The starting design is a 63-residue minibinder with two helices, modelled against the UPF0235 protein ThidrDRAFT_2115 from Gammaproteobacteria.

Target sequence: MGWYRWNGADLELSLRVQPRAPKDTFDGPDPGGEHYRVRIKAPPVDGKGNDALRRFVAKSFGVAPSRIEIIGGEHARYKRLRIQEPKSFPIPIDPA

Starting design: SPGRFANMSPAQKRRYRRGLPQQRRNAEEFVRLFREGELPGMTEEDVEARRRYMERLERALRS

Predicted starting complex, target first:
Amino acid sequence: MGWYRWNGADLELSLRVQPRAPKDTFDGPDPGGEHYRVRIKAPPVDGKGNDALRRFVAKSFGVAPSRIEIIGGEHARYKRLRIQEPKSFPIPIDPA
Amino acid sequence: SPGRFANMSPAQKRRYRRGLPQQRRNAEEFVRLFREGELPGMTEEDVEARRRYMERLERALRS
Repeated sequence: MGWYRWNGADLELSLRVQPRAPKDTFDGPDPGGEHYRVRIKAPPVDGKGNDALRRFVAKSFGVAPSRIEIIGGEHARYKRLRIQEPKSFPIPIDPA
Repeated sequence: SPGRFANMSPAQKRRYRRGLPQQRRNAEEFVRLFREGELPGMTEEDVEARRRYMERLERALRS
């Protein structure tokens, strides 16, 4: 899969983020598989969207929000996240 | 791949079980979006691959 990779015990995700959604959801990979689509309830305002994304990803992967780092694309709809030692898998990720 | 779940430890199995309800919902949403034409460029092979993944995961957790 092109939209995730393991880096030791950490999981890196490449996401395409759509704000202003009625609820937070994981929608599936983009064509070509380079990004996984996610819809987020928050408005498209810097900080607010990233905070909502971090909380949703943290809850979904079973970790505290502080274990989620945006490592690329902070101000863009295409983002790269690092998840420290995920404890739950909400989307089709193979074991490390 | 047939081996992707073969070597899961009990701890890994617990992590996958914890996410299974959300994973089922996400798989259903993927199929719905595909059928509604909301995933241009995806194919029936992509839908079948997701179905096979879920089947293999659920089988691996059923022990």

The binder's N-terminal loop and much of helix 1 lie along a proline-rich target loop running from K87 to P95. The far end of helix 1 and the connecting loop after it cover a second patch, formed by target D27 to P31 and the strand bearing Y36, R37 and R39. Helix 2 reaches target Y36, P92 and I93. All structures and the scores comparing them are computed predictions, with no experimental confirmation. Each mutant is compared with the working design, meaning the best sequence up to that point.

L39I alters a leucine in the binder's connecting loop that rests against target R37. The mutant ranks far worse, and no reliable binding mode is predicted for it. Isoleucine keeps the size and hydrophobicity of leucine but branches closer to the backbone, so side-chain shape probably matters here, either for the fit against the arginine or for the conformation of the loop.

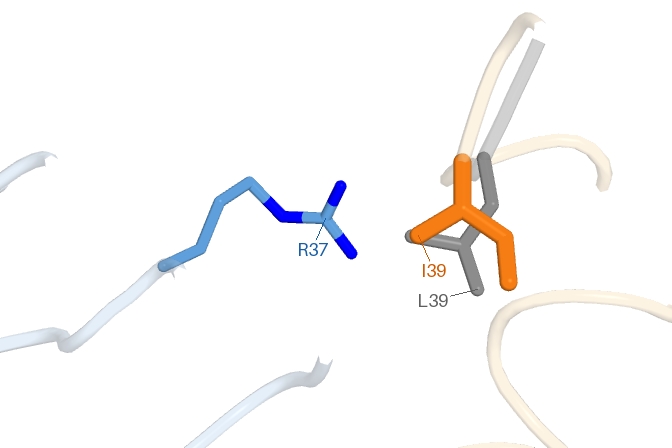
L39I laid onto the earlier design's pose beside target R37, with the old side chain in gray, the new one in orange and target residues in blue. Here and below, any dashes link polar atoms that lie close in one sampled model; only those that persist from model to model count as bonds in the text.

Y16F removes the hydroxyl from a helix 1 tyrosine that contacts target F89 and P95 and hydrogen-bonds to the backbone of I93. This mutant is predicted to bind much worse. Its placement on the target is uncertain, but since the ring is retained, the missing hydrogen bond is the likely cause.

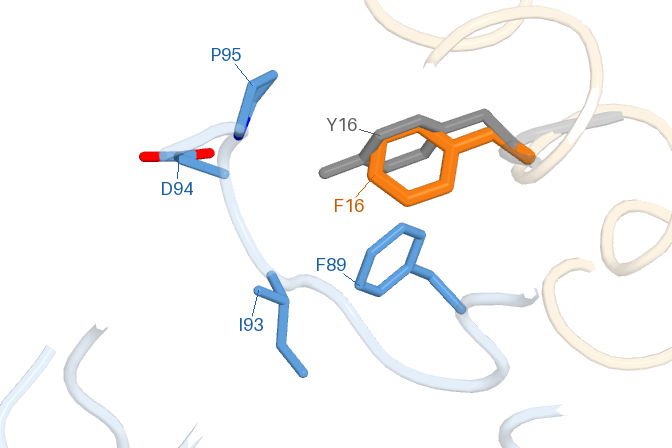
Y16F laid onto the earlier design's pose, with target F89, I93, D94 and P95.

Y53F makes the same change in helix 2, where the tyrosine lies against target P92 and I93 and also bonds to the I93 backbone. It is greatly inferior by the score and yields no dependable pose. The starting interface may rely on this hydroxyl to hold helix 2 against the target loop, although there are no trustworthy new contacts to confirm that.

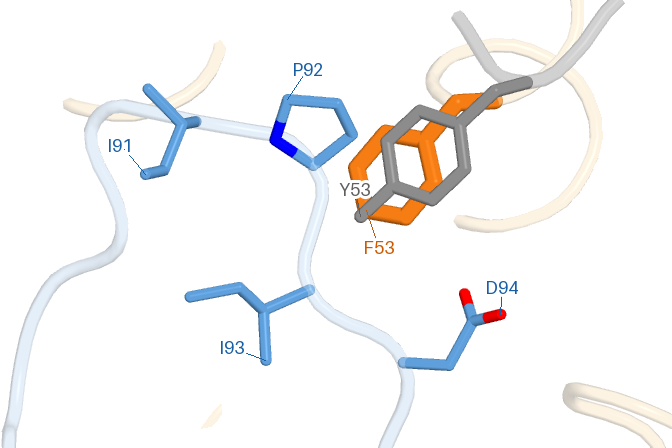
Y53F beside target I91, P92, I93 and D94.

R18Q replaces a helix 1 arginine that leans on target S88 with a shorter, neutral amide. The ranking is essentially unchanged, and the substitution is not adopted. The glutamine only grazes target K87 and S88, which suggests that neither the charge nor the packing of the arginine contributes much overall.

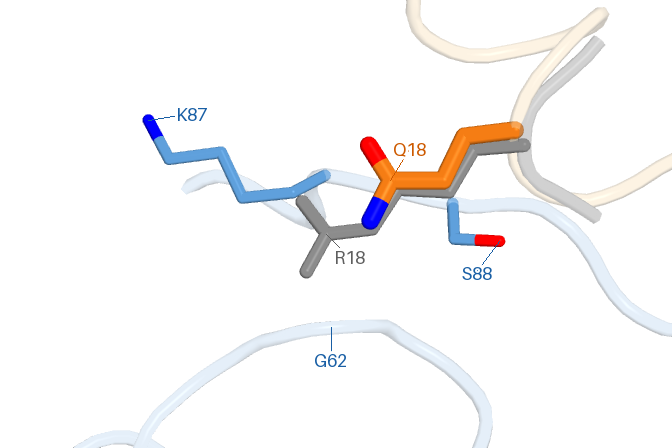
R18Q with target G62, K87 and S88.

G41L adds a hydrophobic side chain in the connecting loop, where the glycine makes only slight contact with target P31. The mutant underperforms in silico by a wide margin. The leucine does settle against P31, so the contacts do not explain the loss. One possibility is that the loop needs a backbone conformation that glycine adopts more easily.

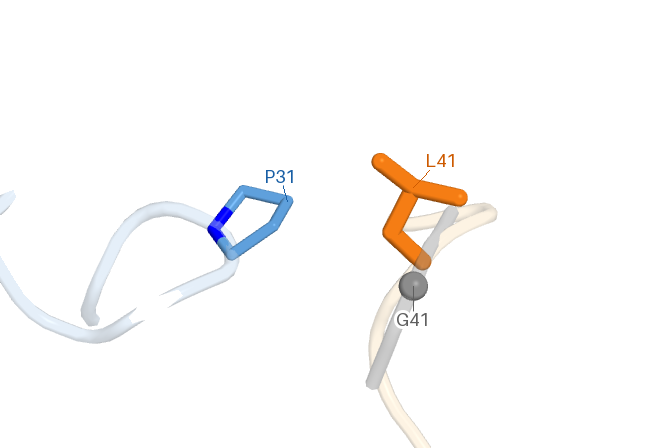
G41L next to target P31.

Q23Y places an aromatic ring in the middle of helix 1. The original glutamine touches target P90 and I91 and forms a hydrogen bond to the backbone of F89. Predicted binding is far worse, and the mutant cannot be placed with confidence. A long, rigid ring may be too much for the space between the helix and the target loop.

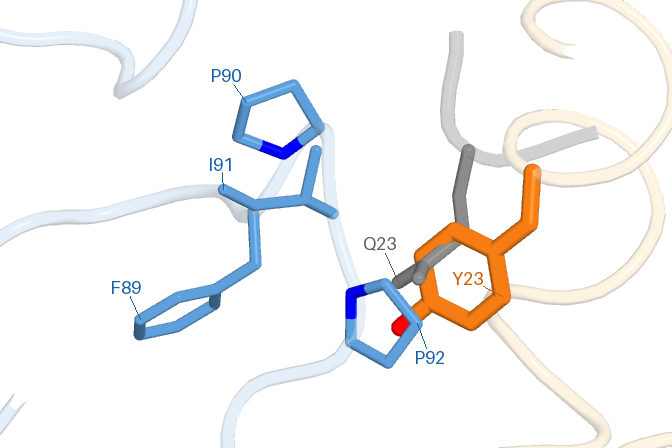
Q23Y with target F89, P90, I91 and P92.

G19N changes a helix 1 glycine whose backbone hydrogen-bonds to target S88. It ranks much worse than the starting design, with no well-defined complex. A bond made by the binder's backbone implies a close approach, and an asparagine side chain probably obstructs it.

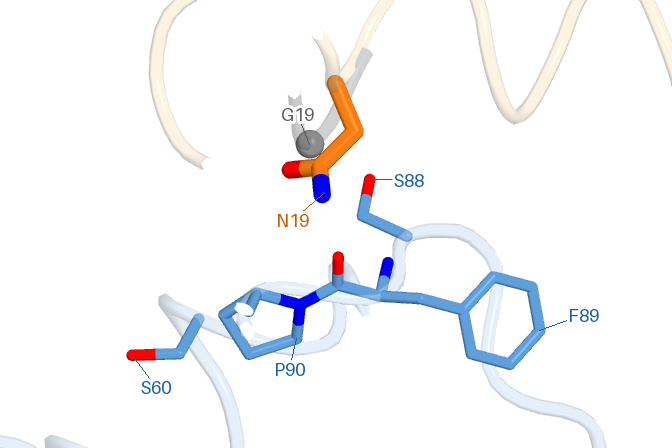
G19N with target S60, S88, F89 and P90.

Q23L exchanges the glutamine that meets target P90, I91 and the F89 backbone for an aliphatic residue of similar size. The mutant is predicted to bind better and becomes the working design. Leucine keeps the contacts with P90 and I91 and extends them to P92. The hydrogen bond to F89 disappears, as does the one between binder G19 and target S88. Nonpolar packing on this Pro-Ile-Pro stretch appears to outweigh those losses, and the contrast with tyrosine suggests that the side chain must also be compact.

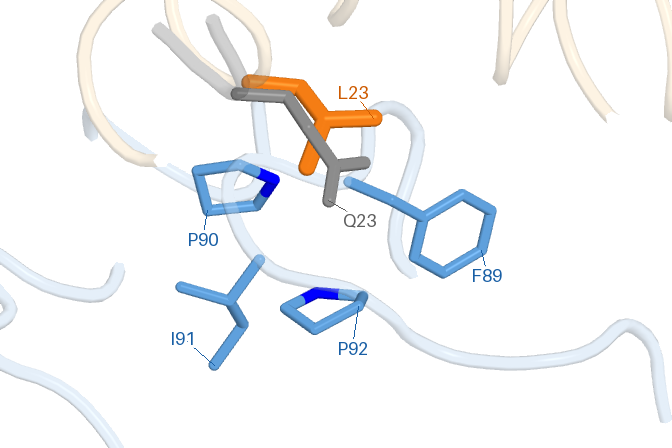
Q23L with target F89, P90, I91 and P92.

L33E, made with L23 now in place, puts an acid near the end of helix 1, where the leucine sits against target D27. By the score it is far inferior, and its position on the target is unresolved. Target R39 is nearby as a possible partner, but loss of the leucine's packing, perhaps compounded by repulsion from D27, seems to dominate.

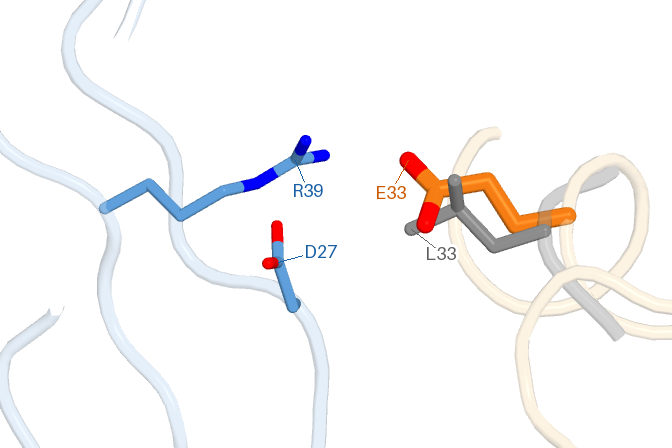
L33E laid onto the earlier design's pose, with target D27 and R39.

N26D converts a helix 1 amide that hydrogen-bonds to the backbone of target P90 into a carboxylate. The mutant underperforms severely in silico and gives no credible pose. Within a chain, proline has no backbone NH and offers only its carbonyl oxygen for hydrogen bonding. Aspartate cannot donate to that oxygen, and its negative charge is probably unfavorable so close to it.

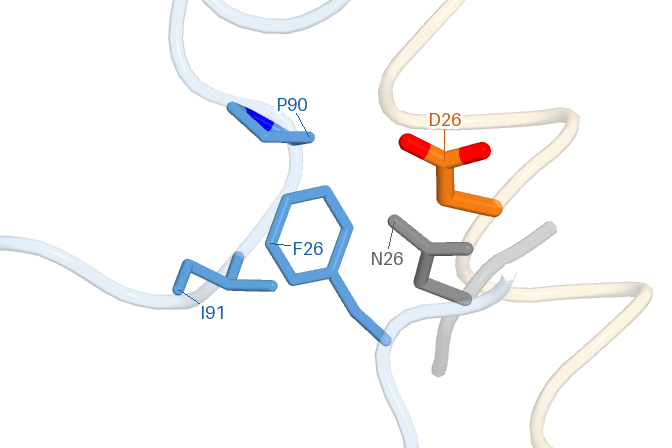
N26D with target F26, P90 and I91.

E29Q neutralizes a glutamate in helix 1. In the starting design this residue forms a salt bridge with target R39 while lying near the like-charged D27, but in the working design it has no consistent target contact. The mutant ranks better, so E29Q is carried forward with Q23L. The glutamine touches target T25 and hydrogen-bonds to D27, while binder M42 loses its contact with target P29. The gain plausibly comes from offering D27 a hydrogen-bond donor in place of another negative charge.

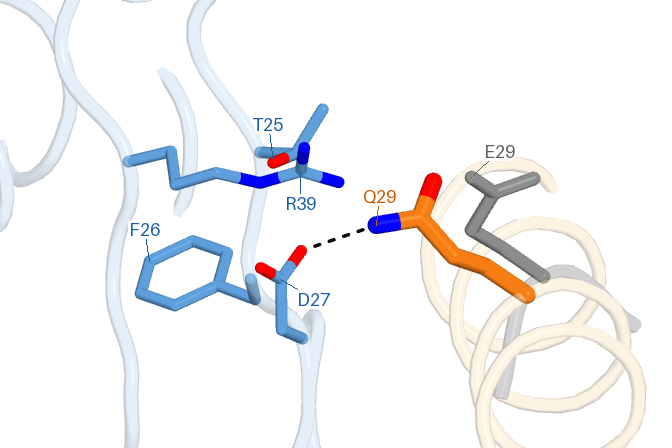
E29Q with target T25, F26, D27 and R39.

L33P introduces proline at the helix 1 leucine that contacts target D27. It is predicted to bind far worse than the working design. The proline makes no lasting contact with the target, and the interface shifts elsewhere. Binder G19 and P40 gain backbone hydrogen bonds to target S88 and R37, respectively, and binder F30 meets target D27. Meanwhile, binder R4 loses its salt bridge to target D94, and binder R18 its contact with target K87. As with glutamate, removal of the leucine's packing is a likely cause, and proline may also distort the end of the helix.

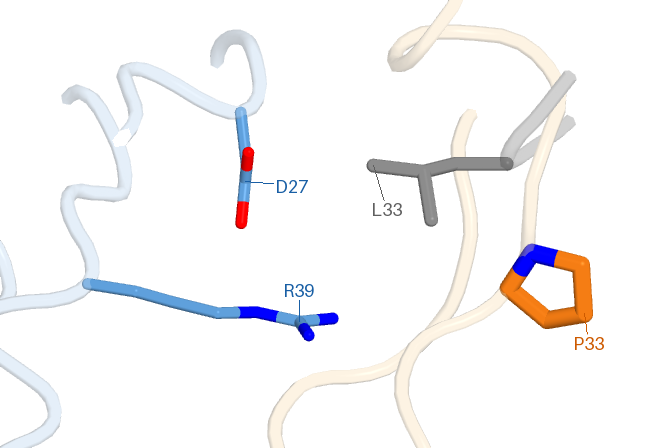
L33P with target D27 and R39.

Y53F is now made in the Q23L+E29Q background, where the tyrosine lies on target P92 and bonds to the backbone of I93. Here the mutant ranks about level with the working design, which keeps its tyrosine. The phenylalanine contacts both P92 and I93, and hydrogen bonds appear from the backbone of binder G19 to target S88 and from binder Q29 to the backbone of target F26. The same substitution is very costly in the starting design, so the need for the hydroxyl seems to depend on how well the rest of the interface holds the binder in place.

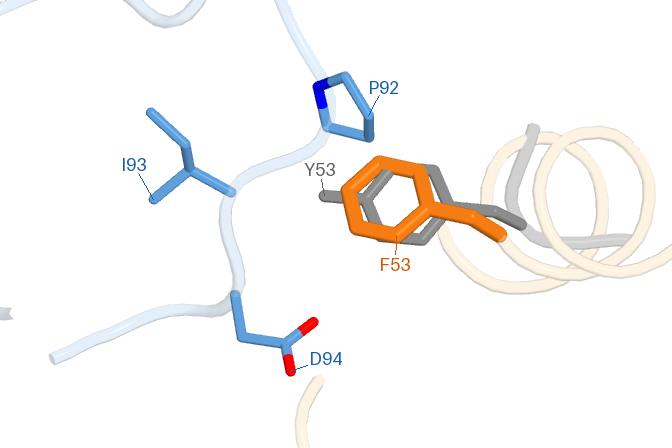
Y53F in the Q23L+E29Q background, with target P92, I93 and D94.

G19L puts a bulky nonpolar residue at the helix 1 glycine, which in the working design just brushes target S88, F89 and P90. The result is far inferior by the score, and no convincing complex emerges. F89 and P90 might seem good partners for leucine, but its similar outcome to polar asparagine points to a lack of room.

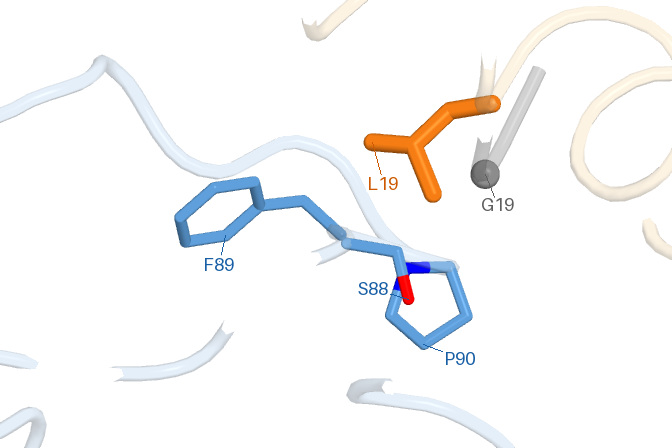
G19L with target S88, F89 and P90.

G19A adds only a methyl group at the same glycine, again facing target S88, F89 and P90. It too ranks far worse and leaves the binding mode uncertain. Alanine normally stabilizes a helix relative to glycine, so the likeliest reading is that helix 1 passes too close to the target loop to admit even a small side chain.

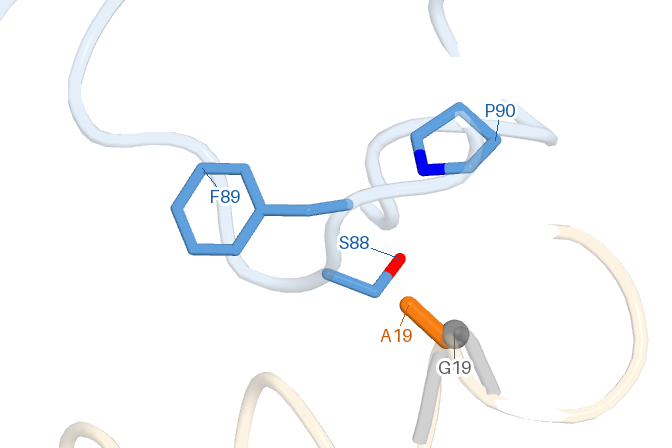
G19A laid onto the earlier design's pose, with target S88, F89 and P90.

N26G removes the helix 1 side chain that bonds to the backbone of target P90. Predicted binding is about the same, and the asparagine stays in the working design. The glycine has no persistent target contact. Binder G19 regains its bond to target S88, while binder R18 and Q29 lose their packing against target K87 and T25, respectively. The asparagine's hydrogen bond thus appears dispensable in this background, which supports the added charge as the main problem in N26D.

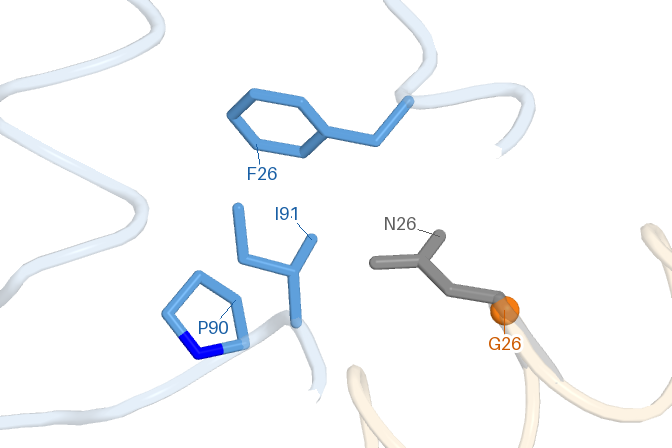
N26G with target F26, P90 and I91.

R50Y replaces a helix 2 arginine with an aromatic residue. In the working design the arginine touches target P92 but lacks the hydrogen bond to target Y36 that it makes in the starting design. The mutant outperforms the working design in silico and takes its place. The tyrosine contacts both target P29 and P92 and hydrogen-bonds to Y36. Elsewhere, binder M42 returns to target P29 and binder G19 bonds to target S88 again, although binder Q29 no longer touches target T25. The ring probably helps by bridging prolines from two separate target loops, while its hydroxyl can supply a polar link.

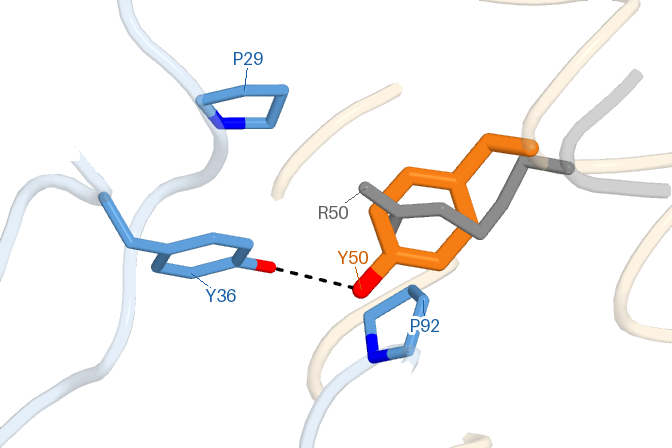
R50Y with target P29, Y36 and P92.

The best design overall is Q23L+E29Q+R50Y, which ranks far better than the starting design and has a confidently predicted interface.

Final sequence: SPGRFANMSPAQKRRYRRGLPQLRRNAEQFVRLFREGELPGMTEEDVEAYRRYMERLERALRS

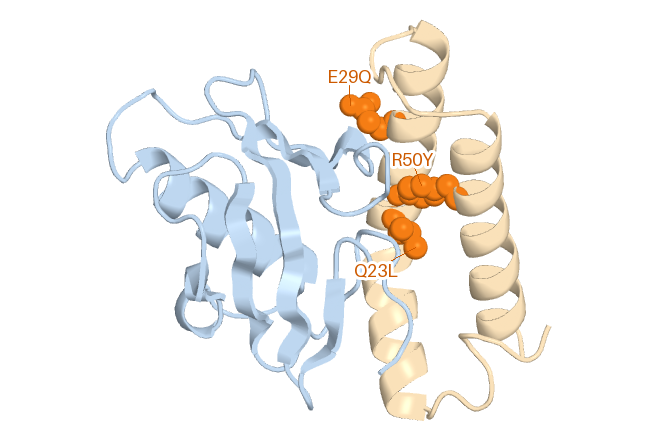
The whole final complex, with the target in pale blue, the binder in pale orange and the side chains that differ from the start as orange spheres.

For this target, the predictions favor a binder that fits closely along the proline-rich loop and covers it with nonpolar side chains of suitable size. Binder position 19 favors glycine, position 23 a compact aliphatic residue such as leucine, and position 50 a tyrosine that spans target P29 and P92 and reaches Y36. Tyrosines at binder positions 16 and 53 combine ring packing with hydrogen bonds to the backbone of target I93. The hydroxyl at 16 appears important in the starting design, the only background in which it is varied, whereas the one at 53 becomes optional once L23 and Q29 are present.

On the second patch, the predictions favor a neutral hydrogen-bond donor at binder position 29 facing target D27, leucines at 33 and 39 against target D27 and R37, and glycine at 41 in the connecting loop. Binder R4, F5, M8, R15, Q22, F30 and M42 also line the interface, but no mutant tests their contributions. Binder positions 18 and 26 allow some freedom, accepting glutamine and glycine, respectively. The changes expected to weaken binding most are an added side chain at 19, a large ring at 23, an acid at 26 or 33, proline at 33, and loop substitutions such as isoleucine at 39 or leucine at 41.